# Designing a minibinder against an Oscillospiraceae bacteriocin

A tryptophan on a strand is the landmark of this site on the target, a bacteriocin from an Oscillospiraceae bacterium. The site also takes in several loops and a largely hydrophobic helix. The binder has 80 residues arranged in three helices. All structures and outcomes here are computed rather than measured, and real binding may differ.

Target sequence: MKKQFVKGILAATLAFATVLSVPQGSFLGAKSDNTIIAYAACSHNYRHYGTWTRWSVVRYLGPEKYQTETIGGKRYRCYYRYALLKRLYCSTCVNCGYQDTAHPLNSETKKDWVLISKKRI

Starting binder: NEELKEIYQFLKMQQFFAIKILKTDDDDELENIAENAYSSLEYLKKLFKNNKKLQKIIKKILKIQKKALEIIIEMKKEKQ

Co-folded model of the target and the binder:
């Protein structure tokens, strides 16, 4: 419930900012003859724009541990390991969204429990 | 012109982010998208630095996005 409400707010404000940013004269014709996602051979344009990669496990710090969780009325044994996680802040193409992970601008680490597996019980 | 084409391409990416936010159920992915959406709005603010009305509106949107991101982070902590 709370999660869906927050997701709705995030999506709505993003859509609203997008609409307000469209130049006059082509506002209602939002469809472009350019296809941004389809360009695998994009000549990347980074402009002072960056995004974070997802968290990736660098290494595990401890043994597997489990706890029992009820998800959707069903009981599961969920196995976790404590891990060192890392993510990168990278220049990001404003045209296609490609992230230049070979030349990161910044990085962040954290330690957290990572779900390894779950088994219904 | 080319600058307008780049702005339209960037705005289409923002619509894609909005769709992904609504469709994802993974809390880590949601946090990642939300953080990157905030970065996108910061960039959009730079693109329109000479438009004071739009700047004020984007600043209000950034505040809402920041509060929403804080809620997502708190929800993740409560599950740990």
């Amino acid at each position: 419930m709370k999660k869906q409400f927050v997701k709705g707010i995030l999506a709505a404000t993003l859509a609203f900012a997008t609409v307000l940013s469209v130049p006059q004269g082509s506002f209602l014709g939002a469809k472009s003859d350019n296809t941004i996602i389809a360009y695998a051979a994009c000549s990347h344009n980074y402009r002072h724009y960056g995004t974070w990669t997802r968290w990736s496990v660098v290494r595990y710090l401890g043994p597997e541990k489990y706890q029992t969780e009820t998800i959707g009325g069903k009981r599961y044994r969920c196995y976790y390991r404590y891990a060192l996680l890392k993510r990168l802040y990278c220049s990001t193409c404003v045209n296609c969204g490609y992230q230049d992970t070979a030349h990161p601008l910044n990085s962040e680490t954290k330690k957290d429990w990572v779900l390894i597996s779950k088994k219904r019980i | 012109n080319e600058e307008l084409k780049e702005i339209y391409q960037f705005l289409k990416m923002q619509q894609f982010f909005a769709i992904k936010i609504l469709k994802t159920d993974d809390d880590d992915e949601l946090e990642n998208i939300a953080e990157n959406a905030y970065s996108s709005l910061e960039y959009l603010k730079k693109l329109f630095k000479n438009n004071k009305k739009l700047q004020k509106i984007i600043k209000k949107i950034l505040k809402i996005q920041k509060k929403a991101l804080e809620i997502i982070i708190e929800m993740k902590k409560e599950k740990q």

Each round mutates the template, meaning the best design so far. Residues belong to the binder unless marked as the target's.

## The strand edge and nearby loops

Q: How does N36I fare against the target compared with the starting template?

A: It is predicted to fare worse and is dropped. N36, on helix 2, rests against target T51 and hydrogen-bonds to the backbone of target W52. Isoleucine's side chain cannot make that bond, which may explain the loss, though the variant has no reliable modelled placement.

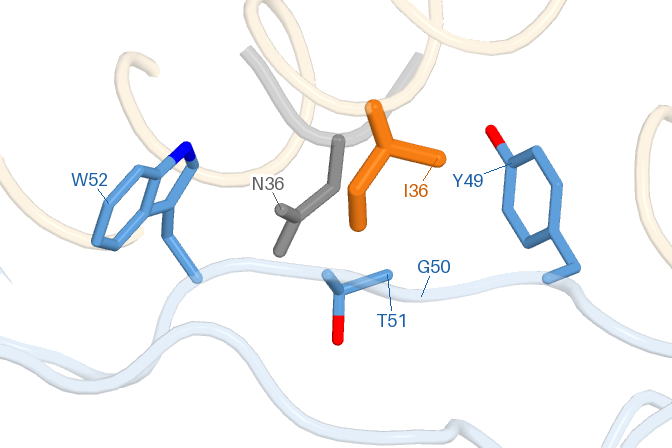
N36I beside target Y49, T51 and W52, with the old side chain gray, the new one orange and target residues blue. Each close-up shows one of several predicted models, with close polar atoms joined by dashes; only those that persist from model to model count as bonds in the text.

Q: Suppose K12N+L54R were present. Would this become a poorer binder?

A: No, it is expected to be about as good, and the template stays. Position 12 leaves target I36 and only grazes target V94 and N95, while position 54 loses target L20. The binder shifts and Q9 meets target V94, perhaps compensating.

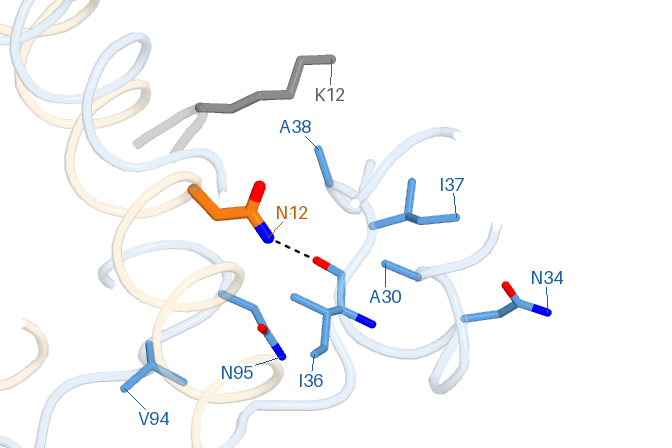
K12N near target I36, V94 and N95.

Q: How does K5E+Q9D measure up to the template?

A: It is predicted to outperform it and is carried forward. On helix 1, K5 has no lasting contact and Q9 only brushes target V94 and N95. Both new acids form salt bridges with target R47, and D9 also hydrogen-bonds to target H48 and lies against target V94. Complementary charge probably helps, though neither mutation is tested alone.

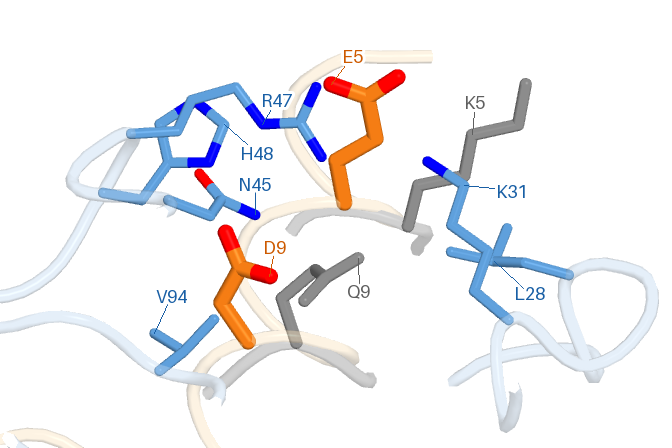
K5E+Q9D near target R47, H48 and V94, with the old binder overlaid on the new pose.

Q: How does F16A fare?

A: Worse, by prediction, so F16 stays. Its ring covers C96 and G97 in a target loop. Alanine makes no stable contact there, suggesting that this position needs enough bulk to reach the loop.

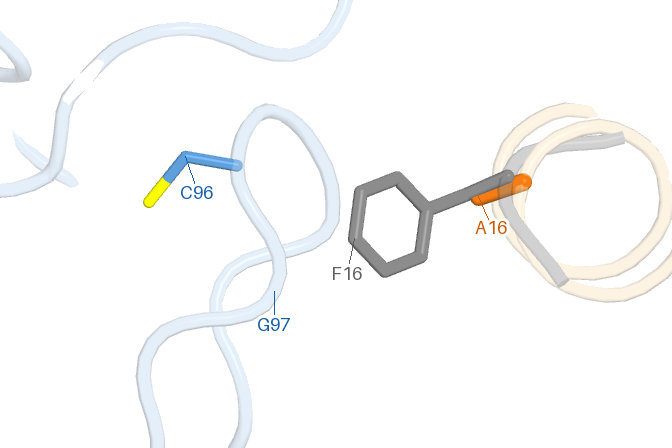
F16A beside target C96 and G97.

## The target helix and its surroundings

Q: Would Q14L make this a poorer binder?

A: No, the prediction is about level, and the template is unchanged. Q14 skims target L14, T18 and Y49, and leucine skims only the first two. Extra hydrophobicity seems to buy little without closer contact.

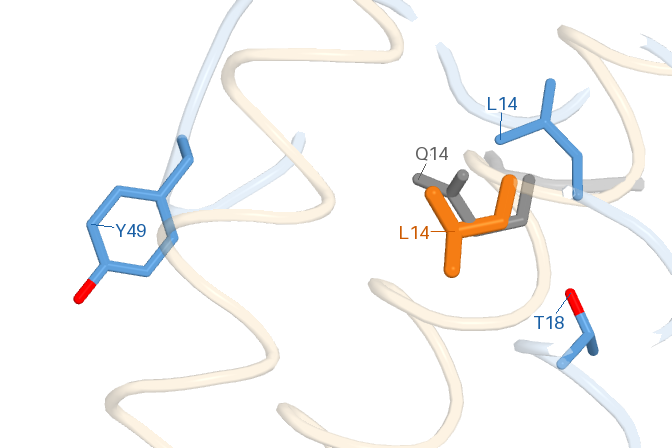
Q14L near target L14, T18 and Y49.

Q: What effect does L44A have relative to the template?

A: The modelled variant probably matches it and is not adopted. L44, on helix 2, only just reaches target A17 and S21. Alanine gives up that marginal contact, apparently at little cost.

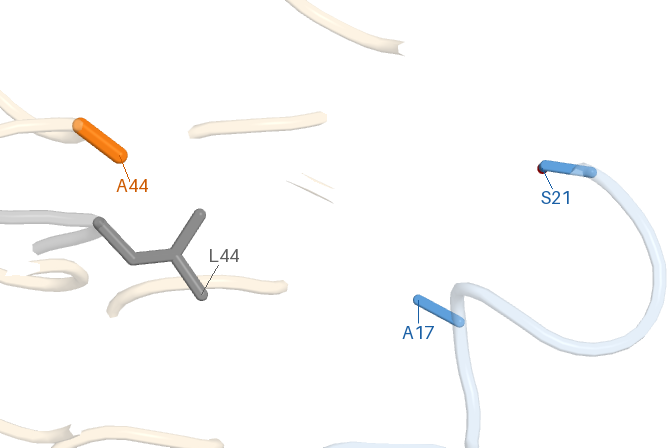
L44A near target A17 and S21.

Q: How does T24W+N36M fare against the target?

A: It is predicted to fare far worse and is discarded. In the template, loop residue T24 makes a backbone hydrogen bond to target K7, while N36 fits against target T51 and W52 and bonds to the latter's backbone. The variant cannot be placed with confidence. Losing the N36 amide again looks costly, but the bulky tryptophan may share the blame.

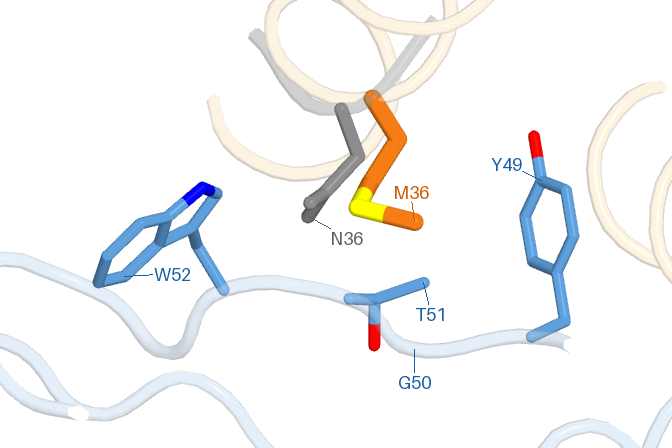
N36M near target T51 and W52, with the variant overlaid on the earlier design's pose.

Q: Suppose Q15R+Q65F were present. Would binding suffer?

A: No, it is predicted to improve, and both enter the template. Q15 has no settled partner, whereas R15 hydrogen-bonds to the backbone of target D33. On helix 3, position 65 trades hydrogen bonds to target T13 and the target L10 backbone for packing against target L10 and L14. An aromatic ring plausibly suits this leucine-rich face.

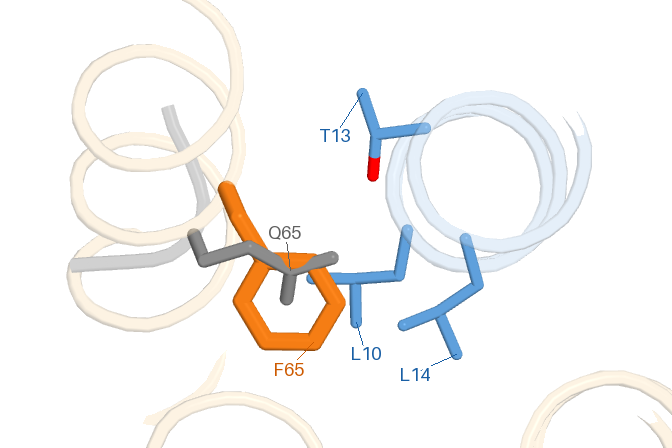
Q65F beside target L10, T13 and L14.

Q: How does F10I+Q14V compare with the template?

A: It is expected to match it and is not kept. Light touches become firmer packing, I10 against target Y49 and V14 against target L14. Elsewhere, K12 loses target V94 and L22 loses its backbone bond to target K7, so gains and losses may cancel.

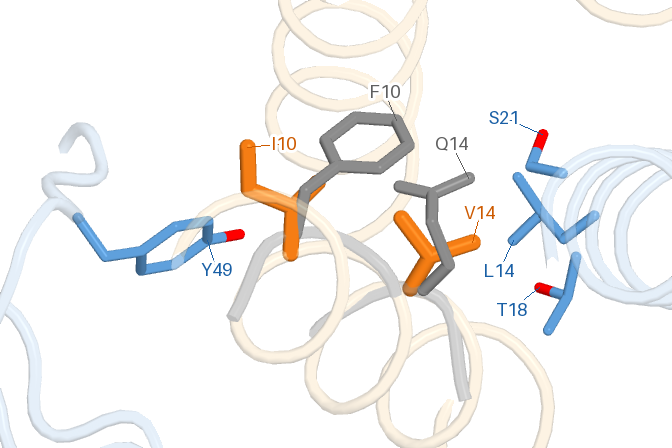
F10I+Q14V near target L14, T18, S21 and Y49.

Q: How does the reversion R15Q fare?

A: About equally in the prediction, so R15 remains. Glutamine loses the bond to the target D33 backbone and merely grazes target T18. Because F65 holds up without the arginine, Q65F probably supplies most of that pair's gain.

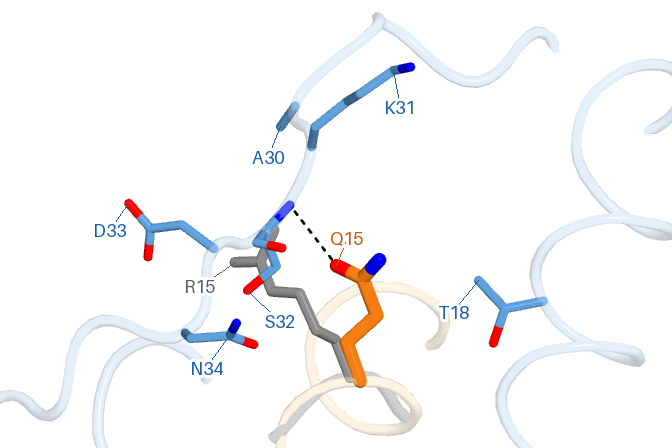
R15Q near target T18 and D33.

Q: With L11H in place, would this be a poorer binder?

A: No, it is modelled as a better one and becomes the template. L11 leans on target T18. Histidine keeps that contact, extends to target S21 and V22, and hydrogen-bonds to the serine. A ring that both packs and bonds seems suited to this partly polar end of the target helix.

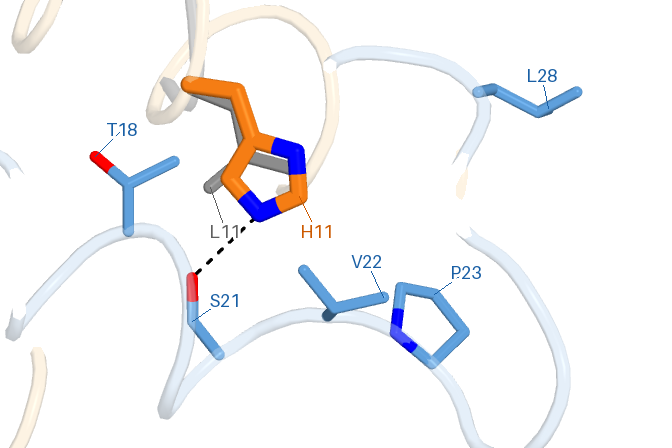
L11H beside target T18, S21 and V22.

Q: How does Y8W+F65N affect the binder?

A: It is predicted to underperform the template and is set aside. Position 8 makes no lasting target contact with either side chain. F65 spans target L10, T13 and L14, whereas asparagine touches the first, hydrogen-bonds to the second and misses the third. Reduced hydrophobic cover is the likelier cause, although Y8W cannot be excluded.

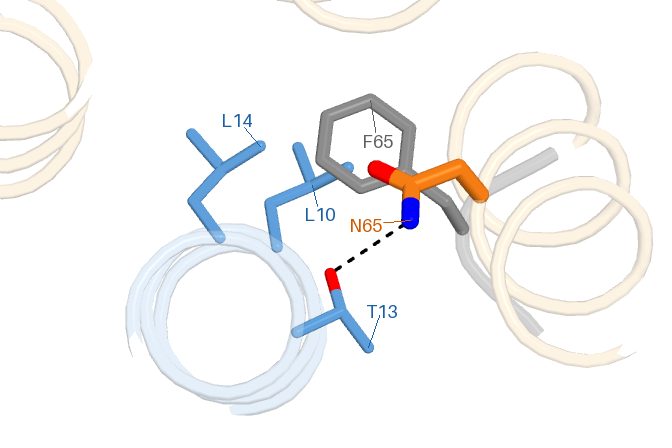
F65N beside target L10, T13 and L14.

## The target's V94 loop and neighbouring surfaces

Q: Briefly, how does F16I fare?

A: It is predicted to fare better and is carried forward. Phenylalanine contacts target C96 and G97, while isoleucine also reaches target I36, V94 and N95. Taken with F16A, this suggests that the loop favors a substantial hydrophobic group, with a compact branched shape fitting better than a flat ring.

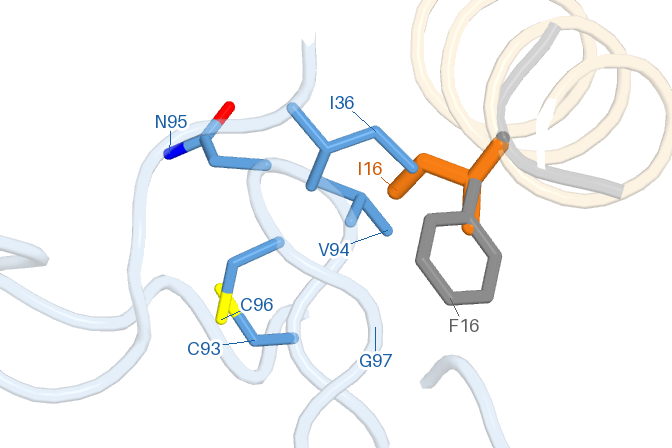
F16I among target I36, V94, N95, C96 and G97.

Q: Suppose I16N+F48I were present. Would this become a poorer binder?

A: Yes, a far poorer one by prediction, so the template stands. N16 replaces broad packing with a hydrogen bond to the target V94 backbone. On helix 2, I48 loses the contact F48 makes with target L20 and S21. Either loss of nonpolar packing, or both, could be responsible.

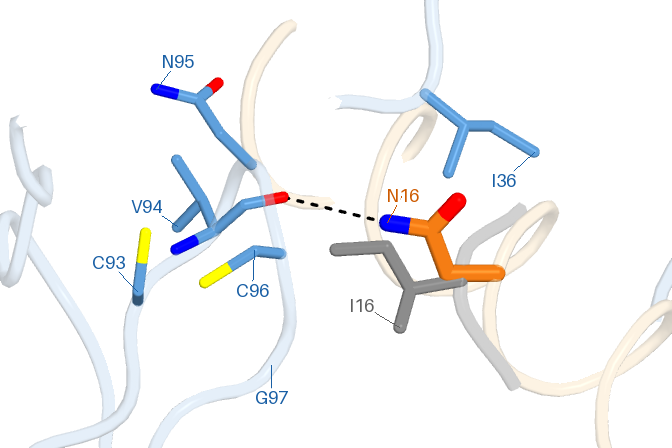
I16N among target I36, V94, N95 and C96.

Q: How does D9Q+M13I+N32Q stand against the template?

A: It is expected to fall far short and is rejected. Position 9 keeps target V94 and touches target R47, but loses its charge. Position 13 keeps target Y49 and V94 but leaves target T92. N32 hydrogen-bonds to the backbone of target W52 and T53, whereas the longer glutamine only rests there and bonds to target R87. The lost backbone bonds and charge are plausible causes, but neither is isolated.

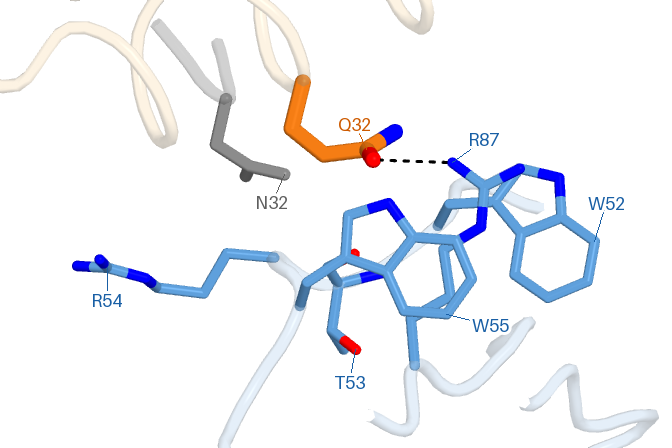
N32Q near target W52, T53, R54 and R87.

Q: How does M13L+Q14M+S39M fare against the target?

A: The computed outcome is better, and all three join the template. L13 keeps target Y49 while giving up target T92 and V94. M14 settles on target T18, which glutamine only brushes, and M39 reaches target W52 where serine has no regular partner. E2 and E6 also gain contacts with target H48. The flexible methionines may add useful packing, but the credit belongs to the set.

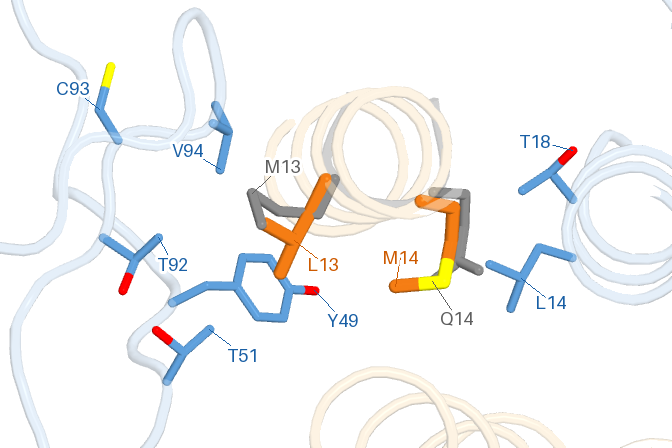
M13L+Q14M near target T18, Y49, T92 and V94.

Q: Would I16K make this a poorer binder?

A: Yes, it is predicted to be far poorer, and I16 stays. Isoleucine nestles against target I36, N95 and C96, while the lysine variant has no trustworthy placement. Burying a charge among these uncharged residues is probably costly.

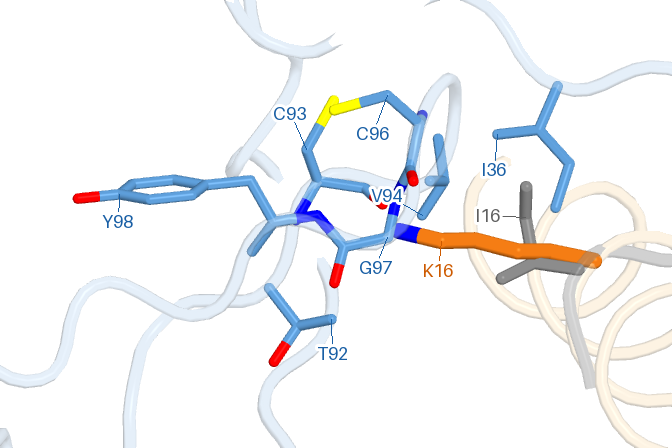
I16K near target I36, V94 and C96, with the variant overlaid on the earlier design's pose.

Q: How does K23I affect the binder relative to the template?

A: It is predicted to match it and is not adopted. Neither side chain at this end of helix 1 holds a target contact, which may explain why removing the charge matters little.

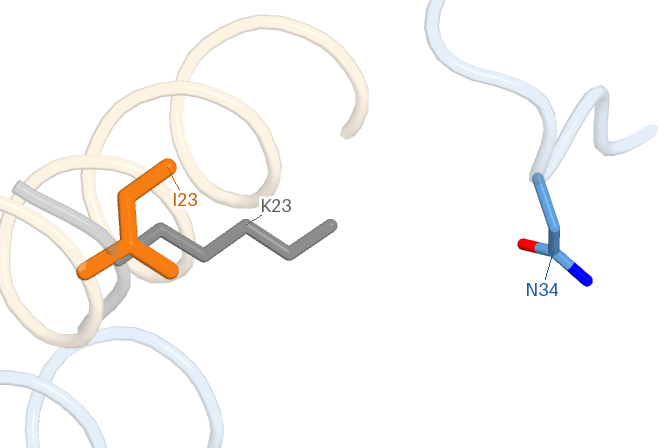
K23I near target N34.

## The whole interface

The best design is the template established by M13L+Q14M+S39M. It carries K5E+Q9D+L11H+M13L+Q14M+Q15R+F16I+S39M+Q65F, is predicted to be far better than the start, and has a confidently modelled interface.

Final binder: NEELEEIYDFHKLMRIFAIKILKTDDDDELENIAENAYMSLEYLKKLFKNNKKLQKIIKKILKIFKKALEIIIEMKKEKQ

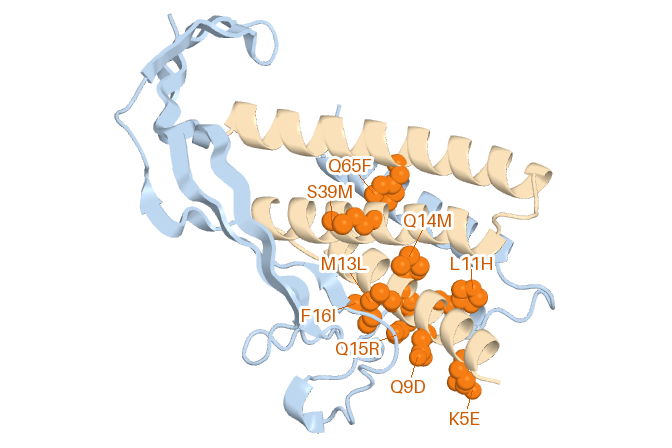
The final complex, with the target pale blue, the binder pale orange and side chains that differ from the start as orange spheres.

The predictions favor well-fitted hydrophobic groups in two places: isoleucine at position 16 against target I36 and the loop around target C96, and phenylalanine at 65 across target L10, T13 and L14. At position 11 they prefer histidine, which both packs against and bonds to target S21.

Along the target's strand edge, they favor keeping asparagine at 36 and, less certainly, at 32, to hydrogen-bond with the backbone around target W52. Acids at 5 and 9 are favored as a pair near target R47 and H48. L13, M14 and M39 are favored as a set, meeting target Y49, T18 and W52 respectively.

The predictions argue against a tiny or positively charged residue at 16 and hydrophobic replacements at 36. On the weaker evidence of combined mutations, they also discourage trading nonpolar packing at 16 or 65 for a small polar side chain, even one that gains a hydrogen bond.